The target was the CP4-like integrase of Enterobacteriaceae.

Target sequence: MKLNARQVDTAKPREKAYQLADGAGLYLEVVPSGSRYWRMKYRFNGKEKRMAFGVYPAVSLAQARALRNKAKKKLAEGIDPSFAKK

Starting antibody Fv, numbered sequentially along each chain: VH: EVKLQESGGGLVQPGGSMKLSCVASGFTFTSSWMSWVRQSPEKGLEWVAEIQNLFLDYATHYAESVKGKFIISRDDSKSRLYLQMNSLRAEDTGIYYCVLRGFEHYDDYYWGQGTSVTVSS VL: DIQLTQSPAFMAASPGEKVTITCSVSSSISTGSLHWYQQKSETSPKPWIYGASFLASGVPVRFSGSGSGTSYSLTISSMEAEDAATYYCQQAGSTPYTFGGGTKLEIK

In silico complex, binder last:
């Protein structure tokens, strides 16, 4: 279920993109180029959606988890966390 | 068809100020990280500043050469990126590019055409 | 700060010739952080190779990239006139992001 920092740091690219789950919709997507994206899969108004927070290592595992928790709070309030209101 | 269009460049005297703008269309601006990159014959390409997305609380980073002089900002409601440049010097002369780093697809980088800034007496 | 040193600064190649441009990085970086750009006169830089070895959309297959850690290269298997340009490497893994000094490639 949960990633550790070593798994994130040592994830190697493969021929196709693949995903390493951390739970509650958060995952690291490792693409063939070697980029590692923090993404979150969630449901809103009956539709499956996903959003991207940024890239590892600029966004750490700890930061990605904090971002997931903020997104979950917005979802519990009925707000799409991908919506920017400013 | 992603479009980035810079504006606001021109001639300015040393010590002066200038504000650059970049308008984006054809892409999801709000989830993107944005940067300014400049280019001069003497220094080549030089990253200037980055501003991250809403999720990261619009965190900013600056090249040491412009820290304290330049302020990057964004207005997601207008899909605009800004660079406030103060205390300009001759070494700040160059073409300034608006750069969008998207995360919707893999390795989405988009560059504008650039706006020219000349700092000269 | 991570410094990128490109070599050579200038070169000319005949049509059909193999071209190799190198990018030396002052400390080890992830391959996913190493990018190459092509720039022609009076245009903005264009993404060319990302993640050290993956061609951007529309880039001819005669281009390839390789490397890891501190040493990276861009190779043109058979030079064509349209390949004359300046090529830049970049690291985008940690701030300050940094570029190589460029390699100006001319056709003979």
């Amino acid at each position: 279920m949960k990633l550790n920092a070593r798994q994130v740091d040592t994830a190697k690219p493969r021929e196709k993109a693949y995903q390493l789950a951390d739970g509650a919709g958060l995952y690291l997507e490792v693409v063939p180029s070697g980029s590692r994206y923090w993404r979150m899969k969630y449901r809103f108004n009956g539709k499956e959606k996903r959003m991207a927070f940024g890239v590892y290592p600029a966004v750490s595992l700890a930061q990605a988890r904090a971002l997931r928790n903020k997104a979950k709070k917005k979802l519990a309030e009925g707000i799409d966390p991908s919506f920017a209101k400013k | 068809e992603v479009k980035l269009q810079e504006s606001g460049g021109g001639l300015v005297q040393p010590g002066g100020s200038m504000k650059l703008s970049c308008v984006a269309s054809g892409f999801t601006f709000t989830s993107s990280w944005m940067s300014w990159v400049r280019q001069s014959p003497e220094k080549g390409l030089e990253w200037v500043a980055e501003i991250q997305n809403l999720f990261l609380d619009y965190a900013t980073h600056y090249a040491e050469s412009v820290k304290g002089k330049f302020i990057i900002s964004r207005d997601d409601s207008k899909s605009r990126l800004y660079l406030q440049m103060n205390s300009l010097r001759a070494e700040d002369t160059g073409i300034y590019y608006c750069v969008l780093r998207g995360f919707e697809h893999y390795d989405d980088y988009y560059w504008g055409q650039g706006t020219s800034v000349t700092v000269s007496s | 700060d991570i410094q990128l040193t490109q070599s050579p600064a200038f070169m000319a190649a005949s049509p059909g010739e193999k071209v190799t441009i190198t990018c030396s990085v002052s400390s080890s970086i992830s391959t996913g952080s190493l990018h190459w750009y092509q720039q022609k006169s009076e245009t903005s830089p264009k993404p060319w190779i990302y993640g050290a070895s993956f061609l951007a959309s529309g880039v001819p297959v005669r281009f390839s990239g390789s490397g890891s850690g501190t040493s990276y290269s861009l190779t043109i298997s058979s030079m064509e006139a349209e390949d004359a340009a300046t090529y830049y490497c970049q690291q985008a893994g940690s701030t300050p992001y940094t570029f190589g000094g460029g390699t100006k490639l001319e056709i003979k």

All structures and binding effects described here were computed, not measured.

The first mutant combined the heavy-chain mutations H:L56A and H:R101L. In CDR-H2, H:Leu56 had rested against the target's Val59 and Leu67, and in CDR-H3, H:Arg101 against Val55 (residues without a prefix belong to the target). When evaluated, the pair greatly hurt predicted binding. No reliable pose emerged, although a shorter side chain plausibly left the hydrophobic patch uncovered. The starting design remained the reference, the best design so far.

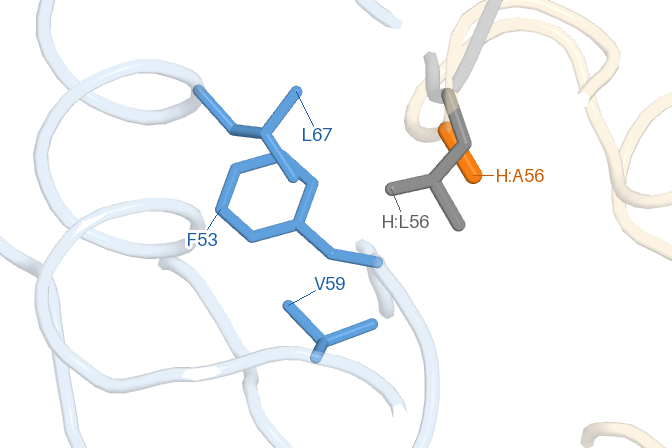
H:L56A is overlaid on the reference pose near Phe53, Val59 and Leu67, with the old side chain gray, the new one orange and target residues blue. Throughout, dashed lines are the polar contacts of just the one model drawn; the description keeps to bonds found in a majority of the models.

H:L56E altered the same leucine, alongside L:Y50F in the light-chain framework, where the tyrosine had touched Ser33. These mutations were expected to weaken the complex greatly. The binder could not be placed with confidence; a carboxylate beside nonpolar residues was one possible cause, the missing hydroxyl another.

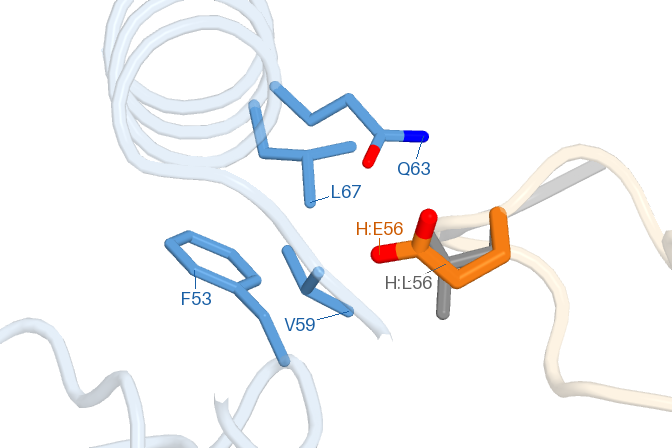
H:L56E is overlaid on the reference pose near Phe53, Val59, Gln63 and Leu67.

H:F103L came with L:S30F and L:G32S in CDR-L1. H:Phe103 had lain against Tyr37, Ala52, Gly54 and Val55, its backbone hydrogen-bonded to Arg39, while the light-chain residues had only grazed the stretch from Ser33 to Arg36. With these changes, the binder was predicted to bind more tightly, and the mutant became the reference. H:Leu103 kept Tyr37 and the backbone bond, L:Phe30 reached Arg36, Tyr56 and Pro57, and L:Ser32 settled against Gly34 and Ser35. H:Glu104 also gained a salt bridge to Arg50. The added contacts may together have outweighed the loss of the ring at H:103.

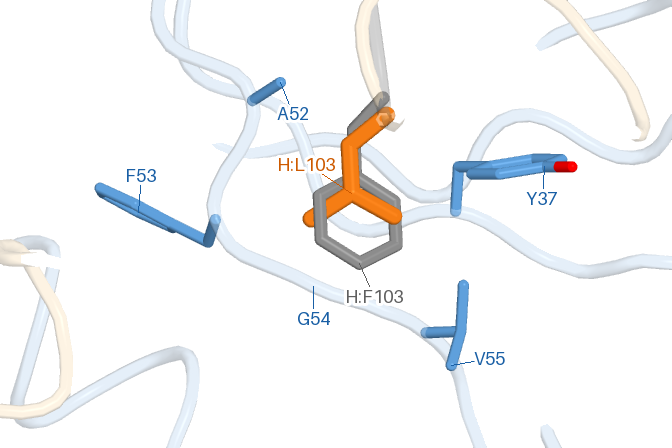
H:F103L is shown with Tyr37, Ala52, Phe53, Gly54 and Val55.

H:R101D, by itself, reversed the charge of the residue lying on Val55. In the calculation it hurt binding severely. No dependable pose was found. Arginine's long aliphatic stem can cover a valine, whereas aspartate is short and would probably bring its charge close to that nonpolar surface.

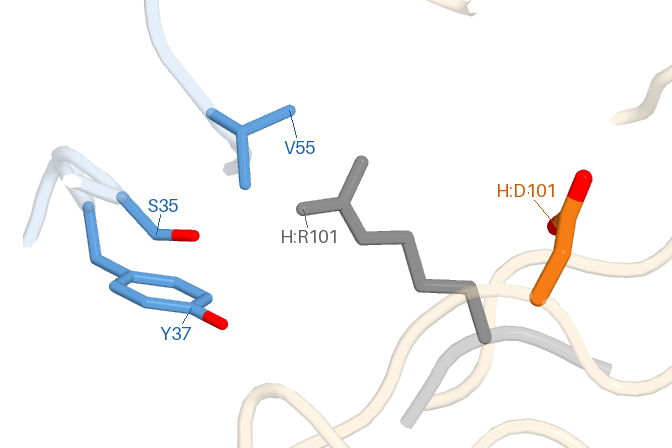
H:R101D is overlaid on the reference pose near Ser35, Tyr37 and Val55.

H:D107L was paired with L:S32N. H:Asp107 had hydrogen-bonded to Ser33, Ser35 and Tyr37, also engaging Tyr37 through its backbone, and L:Ser32 had sat against Gly34 and Ser35. A much weaker complex was expected. Its geometry was uncertain, but leucine could not have supplied aspartate's side-chain hydrogen bonds, and asparagine may have crowded the light-chain contact.

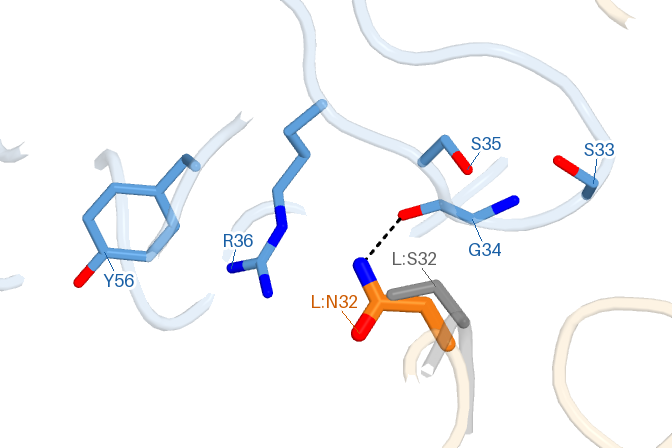
L:S32N is shown with Ser33, Gly34, Ser35, Arg36 and Tyr56.

The next mutant carried H:L56T, H:L103S, L:S32D and L:G93L. The leucines had covered Val59 and Leu67, and Tyr37, respectively; the serine had met Gly34 and Ser35, and the CDR-L3 glycine had brushed Pro57 and Ala58. So altered, the binder was predicted to bind far more loosely. It had no trustworthy pose, and lost hydrophobic surface, added charge or added bulk could each have contributed.

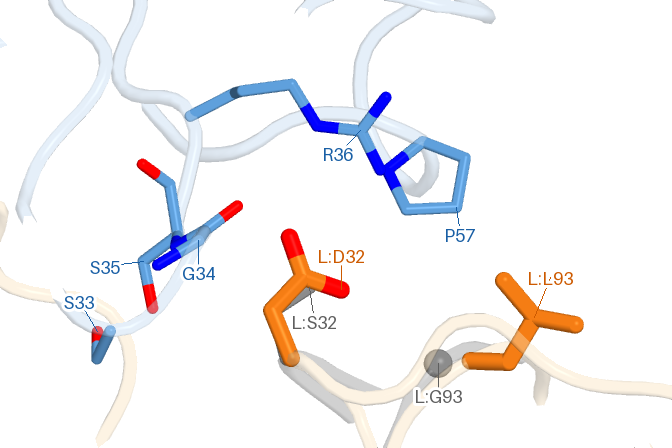
L:S32D and L:G93L are overlaid on the reference pose near Ser33, Gly34, Ser35, Arg36 and Pro57.

H:L103A and H:D107F changed the leucine that leaned on Tyr37 and the aspartate bonded to Ser33, Ser35 and Tyr37. On evaluation, they hurt predicted binding. The pose was again unresolved. Like leucine before it, phenylalanine at H:107 offered no polar side chain to the target's hydroxyls, though the truncation at H:103 may have shared the blame.

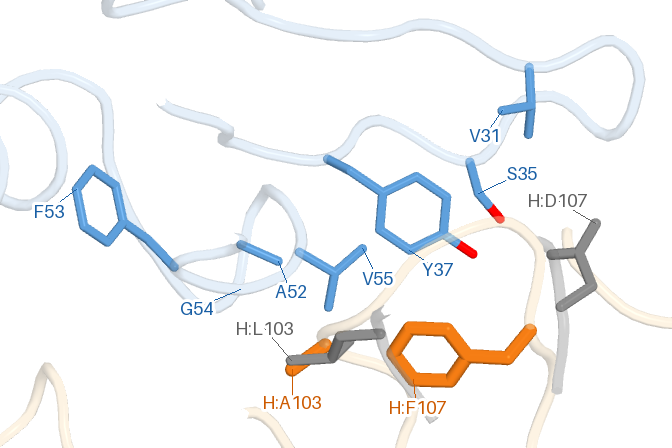
H:D107F and H:L103A are shown with Val31, Ser35, Tyr37, Ala52 and Val55.

H:L56R, H:Y106N and L:Y50Q replaced the leucine on Val59 and Leu67, the CDR-H3 tyrosine that lay along Ala17, Glu29 and Val31 with a hydrogen bond to Glu29, and the tyrosine beside Ser33. The complex was expected to be about as strong as before, and the reference stood. H:Arg56 still covered Val59, perhaps with its aliphatic stem, but H:Asn106 and L:Gln50 only skimmed Val31 and Ser33, respectively. Hydrogen bonds from H:Asn53 to the Phe53 backbone and from the H:Asp107 backbone to Tyr37 disappeared. The contacts did not explain why these losses were tolerated.

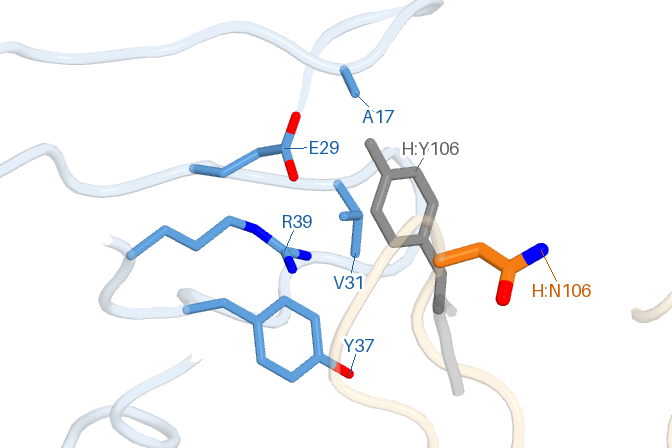
H:Y106N is shown with Ala17, Glu29, Val31, Tyr37 and Arg39.

H:H105K changed a CDR-H3 histidine that had scarcely reached Tyr37. With lysine in place, the binder was predicted to hold the target more tightly, and this mutant became the reference. H:Lys105 made only glancing contact with Tyr37 and Arg39. The gain belonged to this mutation alone, yet no direct interaction accounted for it.

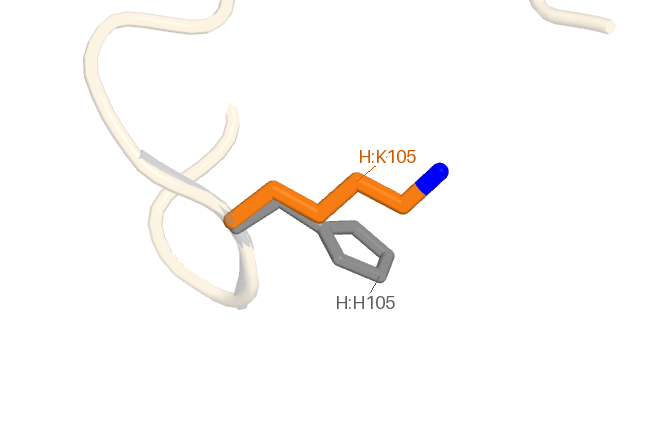
H:H105K is shown with no target residue near enough to be drawn.

H:L56N, H:R101S and L:S32I altered the residues facing Val59 and Leu67, Val55, and Gly34 and Ser35, respectively. Their computed effect was to hurt binding badly. No firm pose was obtained. Short polar side chains probably covered the valines poorly, and branched isoleucine may have been too bulky beside Gly34.

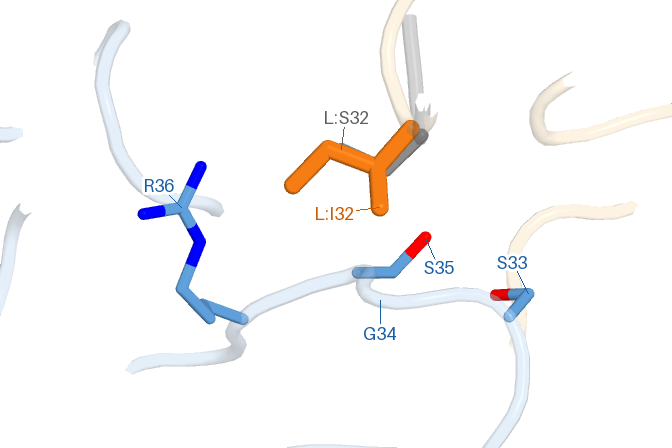
L:S32I is overlaid on the reference pose near Ser33, Gly34, Ser35 and Arg36.

H:F55T, H:D57P, H:E104L and L:Y50L were introduced together. In CDR-H2, H:Phe55 had covered Met51, Ala52, Phe53 and Ser82, and H:Asp57 had paired with Lys70; H:Glu104 had paired with Arg50, and L:Tyr50 had touched Ser33. The set was expected to weaken the complex. H:Thr55 retained only Phe53, H:Pro57 made no lasting contact, and L:Leu50 hardly met Ser33. H:Leu104 lay against Arg39 and Ala52, and H:Leu103 gained Ala52 and Gly54, but this apparently did not repay the lost salt bridges, aromatic packing and nearby hydrogen bonds.

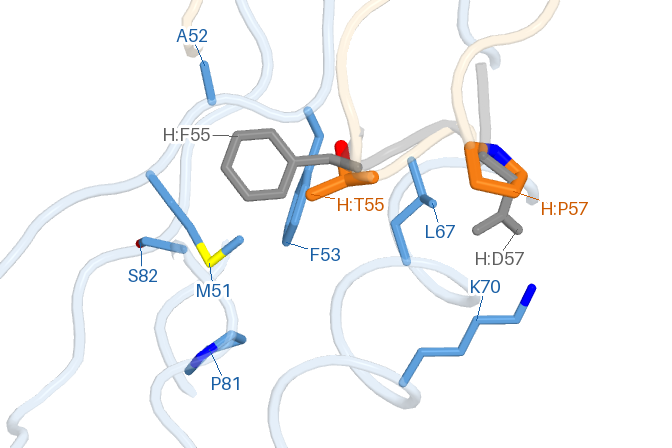
H:F55T and H:D57P are shown with Met51, Phe53, Leu67, Lys70 and Ser82.

H:F55T recurred with H:K105R and L:Y50F, changing the ring over Met51 and Phe53, the lysine near Tyr37 and Arg39, and the tyrosine at Ser33. This binder was predicted to bind much more loosely. It yielded no credible pose. Threonine was probably too small for the hydrophobic patch, although L:Y50F had also appeared in an earlier poor mutant.

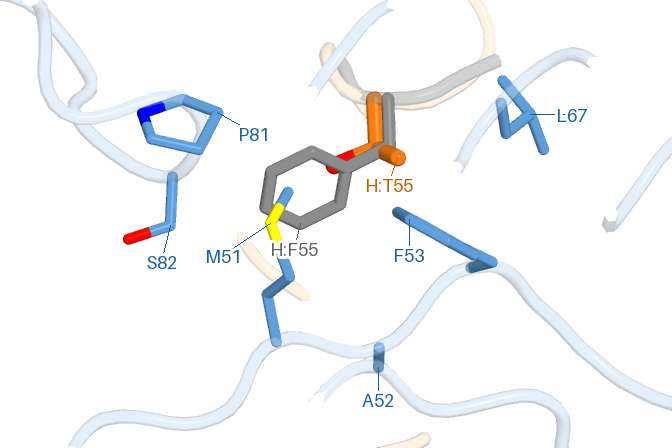
H:F55T is shown with Met51, Ala52, Phe53, Leu67, Pro81 and Ser82.

H:D57S and H:Y106N were combined with L:F30L and L:G51Q. The old residues had provided, in turn, the Lys70 salt bridge, the contact with Ala17, Glu29 and Val31, packing against Arg36 and Pro57, and a faint CDR-L2 touch on Ser33. Evaluation predicted that they hurt binding substantially. The binding mode was undetermined. Because H:Y106N had been tolerated in another combination, suspicion fell more on the lost charge pair or the light-chain changes.

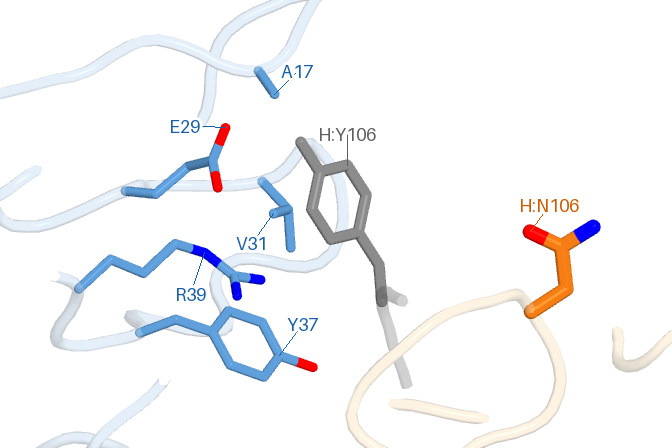
H:Y106N is overlaid on the reference pose near Ala17, Glu29, Val31, Tyr37 and Arg39.

H:E104L, now alone, replaced the glutamate paired with Arg50. It was expected to weaken the complex. The leucine merely brushed Arg39 and Ala52, suggesting that a nonpolar side chain gained little among the target's arginines in return for the salt bridge.

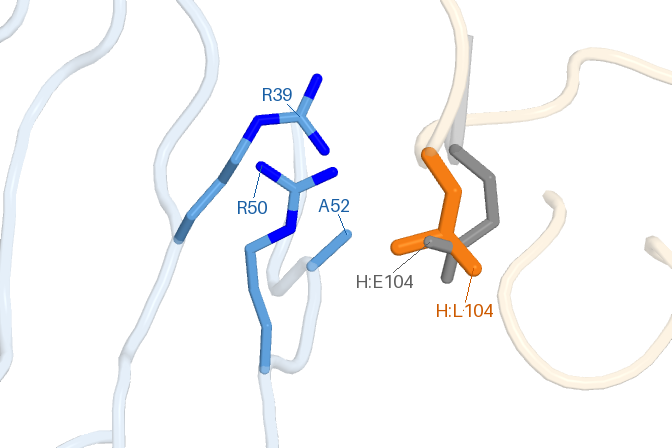
H:E104L is shown with Arg39, Arg50 and Ala52.

H:E104Q changed the same partner of Arg50, together with H:Q52W, H:L54P and L:A92L. H:Leu54 had rested on Ala84, while H:Gln52 and L:Ala92 had made no persistent contact. Carrying these mutations, the binder was predicted to bind more tightly, and it became the reference. H:Trp52 lay against Ala58 and Val59, and H:Gln104 hydrogen-bonded to Arg39 through its backbone; H:Pro54 and L:Leu92 had no steady partner. H:Phe55 left Ala52 and Ser82 for Leu67 and Lys70, adding a backbone hydrogen bond to the latter, while H:Asn53 lost its bond to Phe53. Broader hydrophobic coverage by CDR-H2 was a plausible cause, and the Arg50 salt bridge was evidently dispensable in this setting.

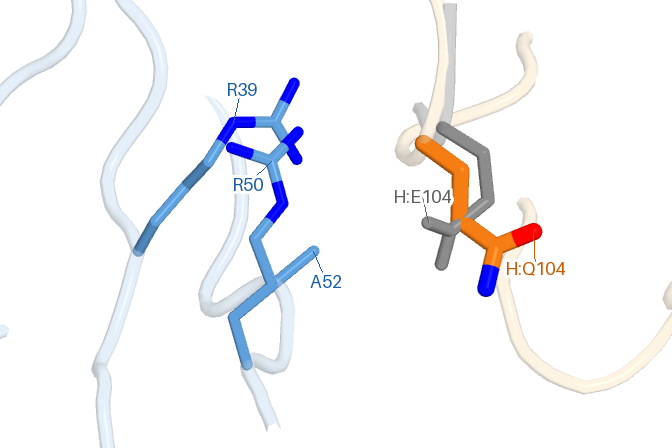
H:E104Q is shown with Arg39, Arg50 and Ala52.

H:N53R, H:F55L, H:Y58F and L:F54I followed. H:Asn53 had grazed Ala52, H:Tyr58 had met Lys86, and L:Phe54 had met Ser33. H:Phe55 had spanned Met51, Phe53, Leu67, Lys70, Ala71, Lys74 and Pro81. When evaluated, the combination sharply hurt predicted binding. No convincing pose remained. Leucine may have underfilled that broad site, and an added arginine may have suited this lysine-rich region poorly.

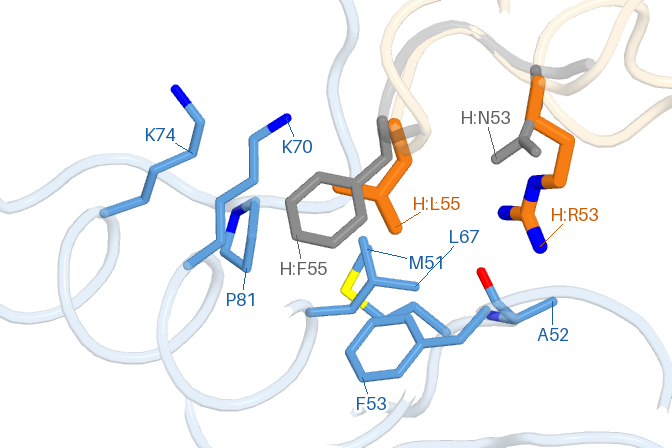
H:F55L and H:N53R are overlaid on the reference pose near Met51, Phe53, Leu67, Lys70 and Lys74.

H:Y106H and H:D108Q changed the tyrosine then lying along Ala17, Glu29 and Val31, and a CDR-H3 aspartate with no stable contact. The pair was expected to strengthen the complex and was retained. H:His106 hydrogen-bonded to Glu29 and packed against it and Val31, while H:Gln108 stayed clear of the target. Contacts of L:Phe30 with Arg36 and L:Tyr50 with Ser33 were regained. The imidazole may have suited this partly acidic, partly nonpolar site, but its contribution was not separated from the loss of charge at H:108.

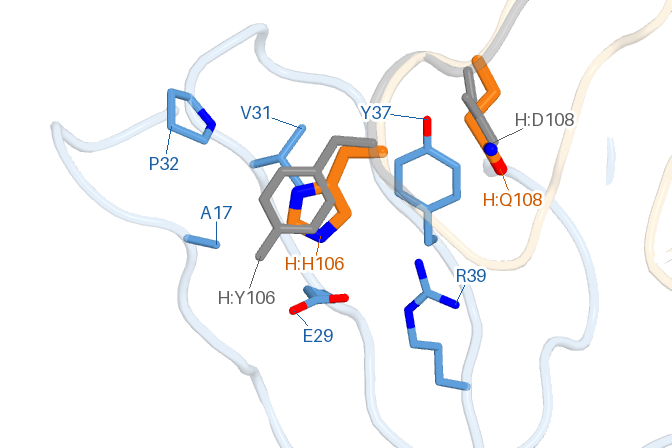
H:Y106H and H:D108Q are shown with Ala17, Glu29, Val31, Pro32, Tyr37 and Arg39.

That mutant was the best overall, predicted to bind far better than the starting design, with moderate confidence in its interface. It carried H:Q52W, H:L54P, H:F103L, H:E104Q, H:H105K, H:Y106H, H:D108Q, L:S30F, L:G32S and L:A92L.

Final design: VH: EVKLQESGGGLVQPGGSMKLSCVASGFTFTSSWMSWVRQSPEKGLEWVAEIWNPFLDYATHYAESVKGKFIISRDDSKSRLYLQMNSLRAEDTGIYYCVLRGLQKHDQYYWGQGTSVTVSS VL: DIQLTQSPAFMAASPGEKVTITCSVSSSIFTSSLHWYQQKSETSPKPWIYGASFLASGVPVRFSGSGSGTSYSLTISSMEAEDAATYYCQQLGSTPYTFGGGTKLEIK

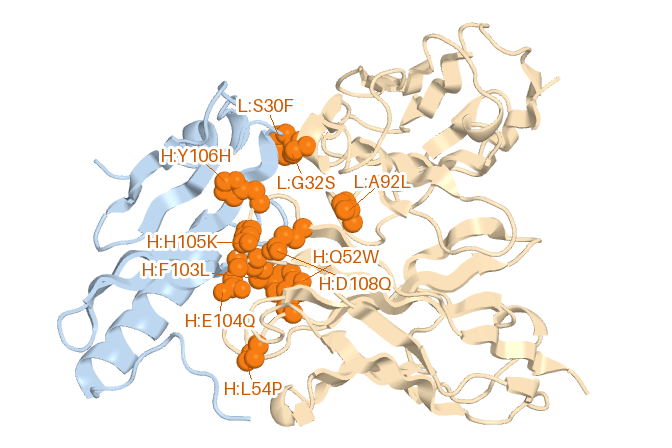
The whole final complex is shown with the target pale blue, the binder pale orange and side chains that differ from the start as orange spheres.

The predictions favored large hydrophobic side chains over the target's nonpolar surface: H:Trp33 on Gly54, Val55, Ala58 and Val59, H:Trp52 on Ala58 and Val59, and H:Phe55 and H:Leu56 on Phe53 and Leu67. At the margins, they favored the long H:Arg101 over Val55 and the acidic H:Asp57 opposite Lys70. Along the target's strands, the preferred partners were polar: H:Asp107 for Ser33 and Ser35, H:His106 for Glu29, and the backbones of H:Asp107 and H:Leu103 for Tyr37 and Arg39. Lysine was preferred to histidine at H:105, for unclear reasons. In the light chain, aromatic L:Phe30, L:Tyr50 and L:Phe54 and small L:Ser32 covered Pro32, Ser33, Gly34 and Arg36.

The clearest mutations to avoid, each tested alone, were aspartate at H:101 and leucine at H:104. With less certainty, since other mutations accompanied them, the predictions also disfavored smaller side chains at H:55, short or acidic ones at H:56, loss of the acid at H:57, nonpolar ones at H:107, anything larger than serine at L:32, and phenylalanine at L:50.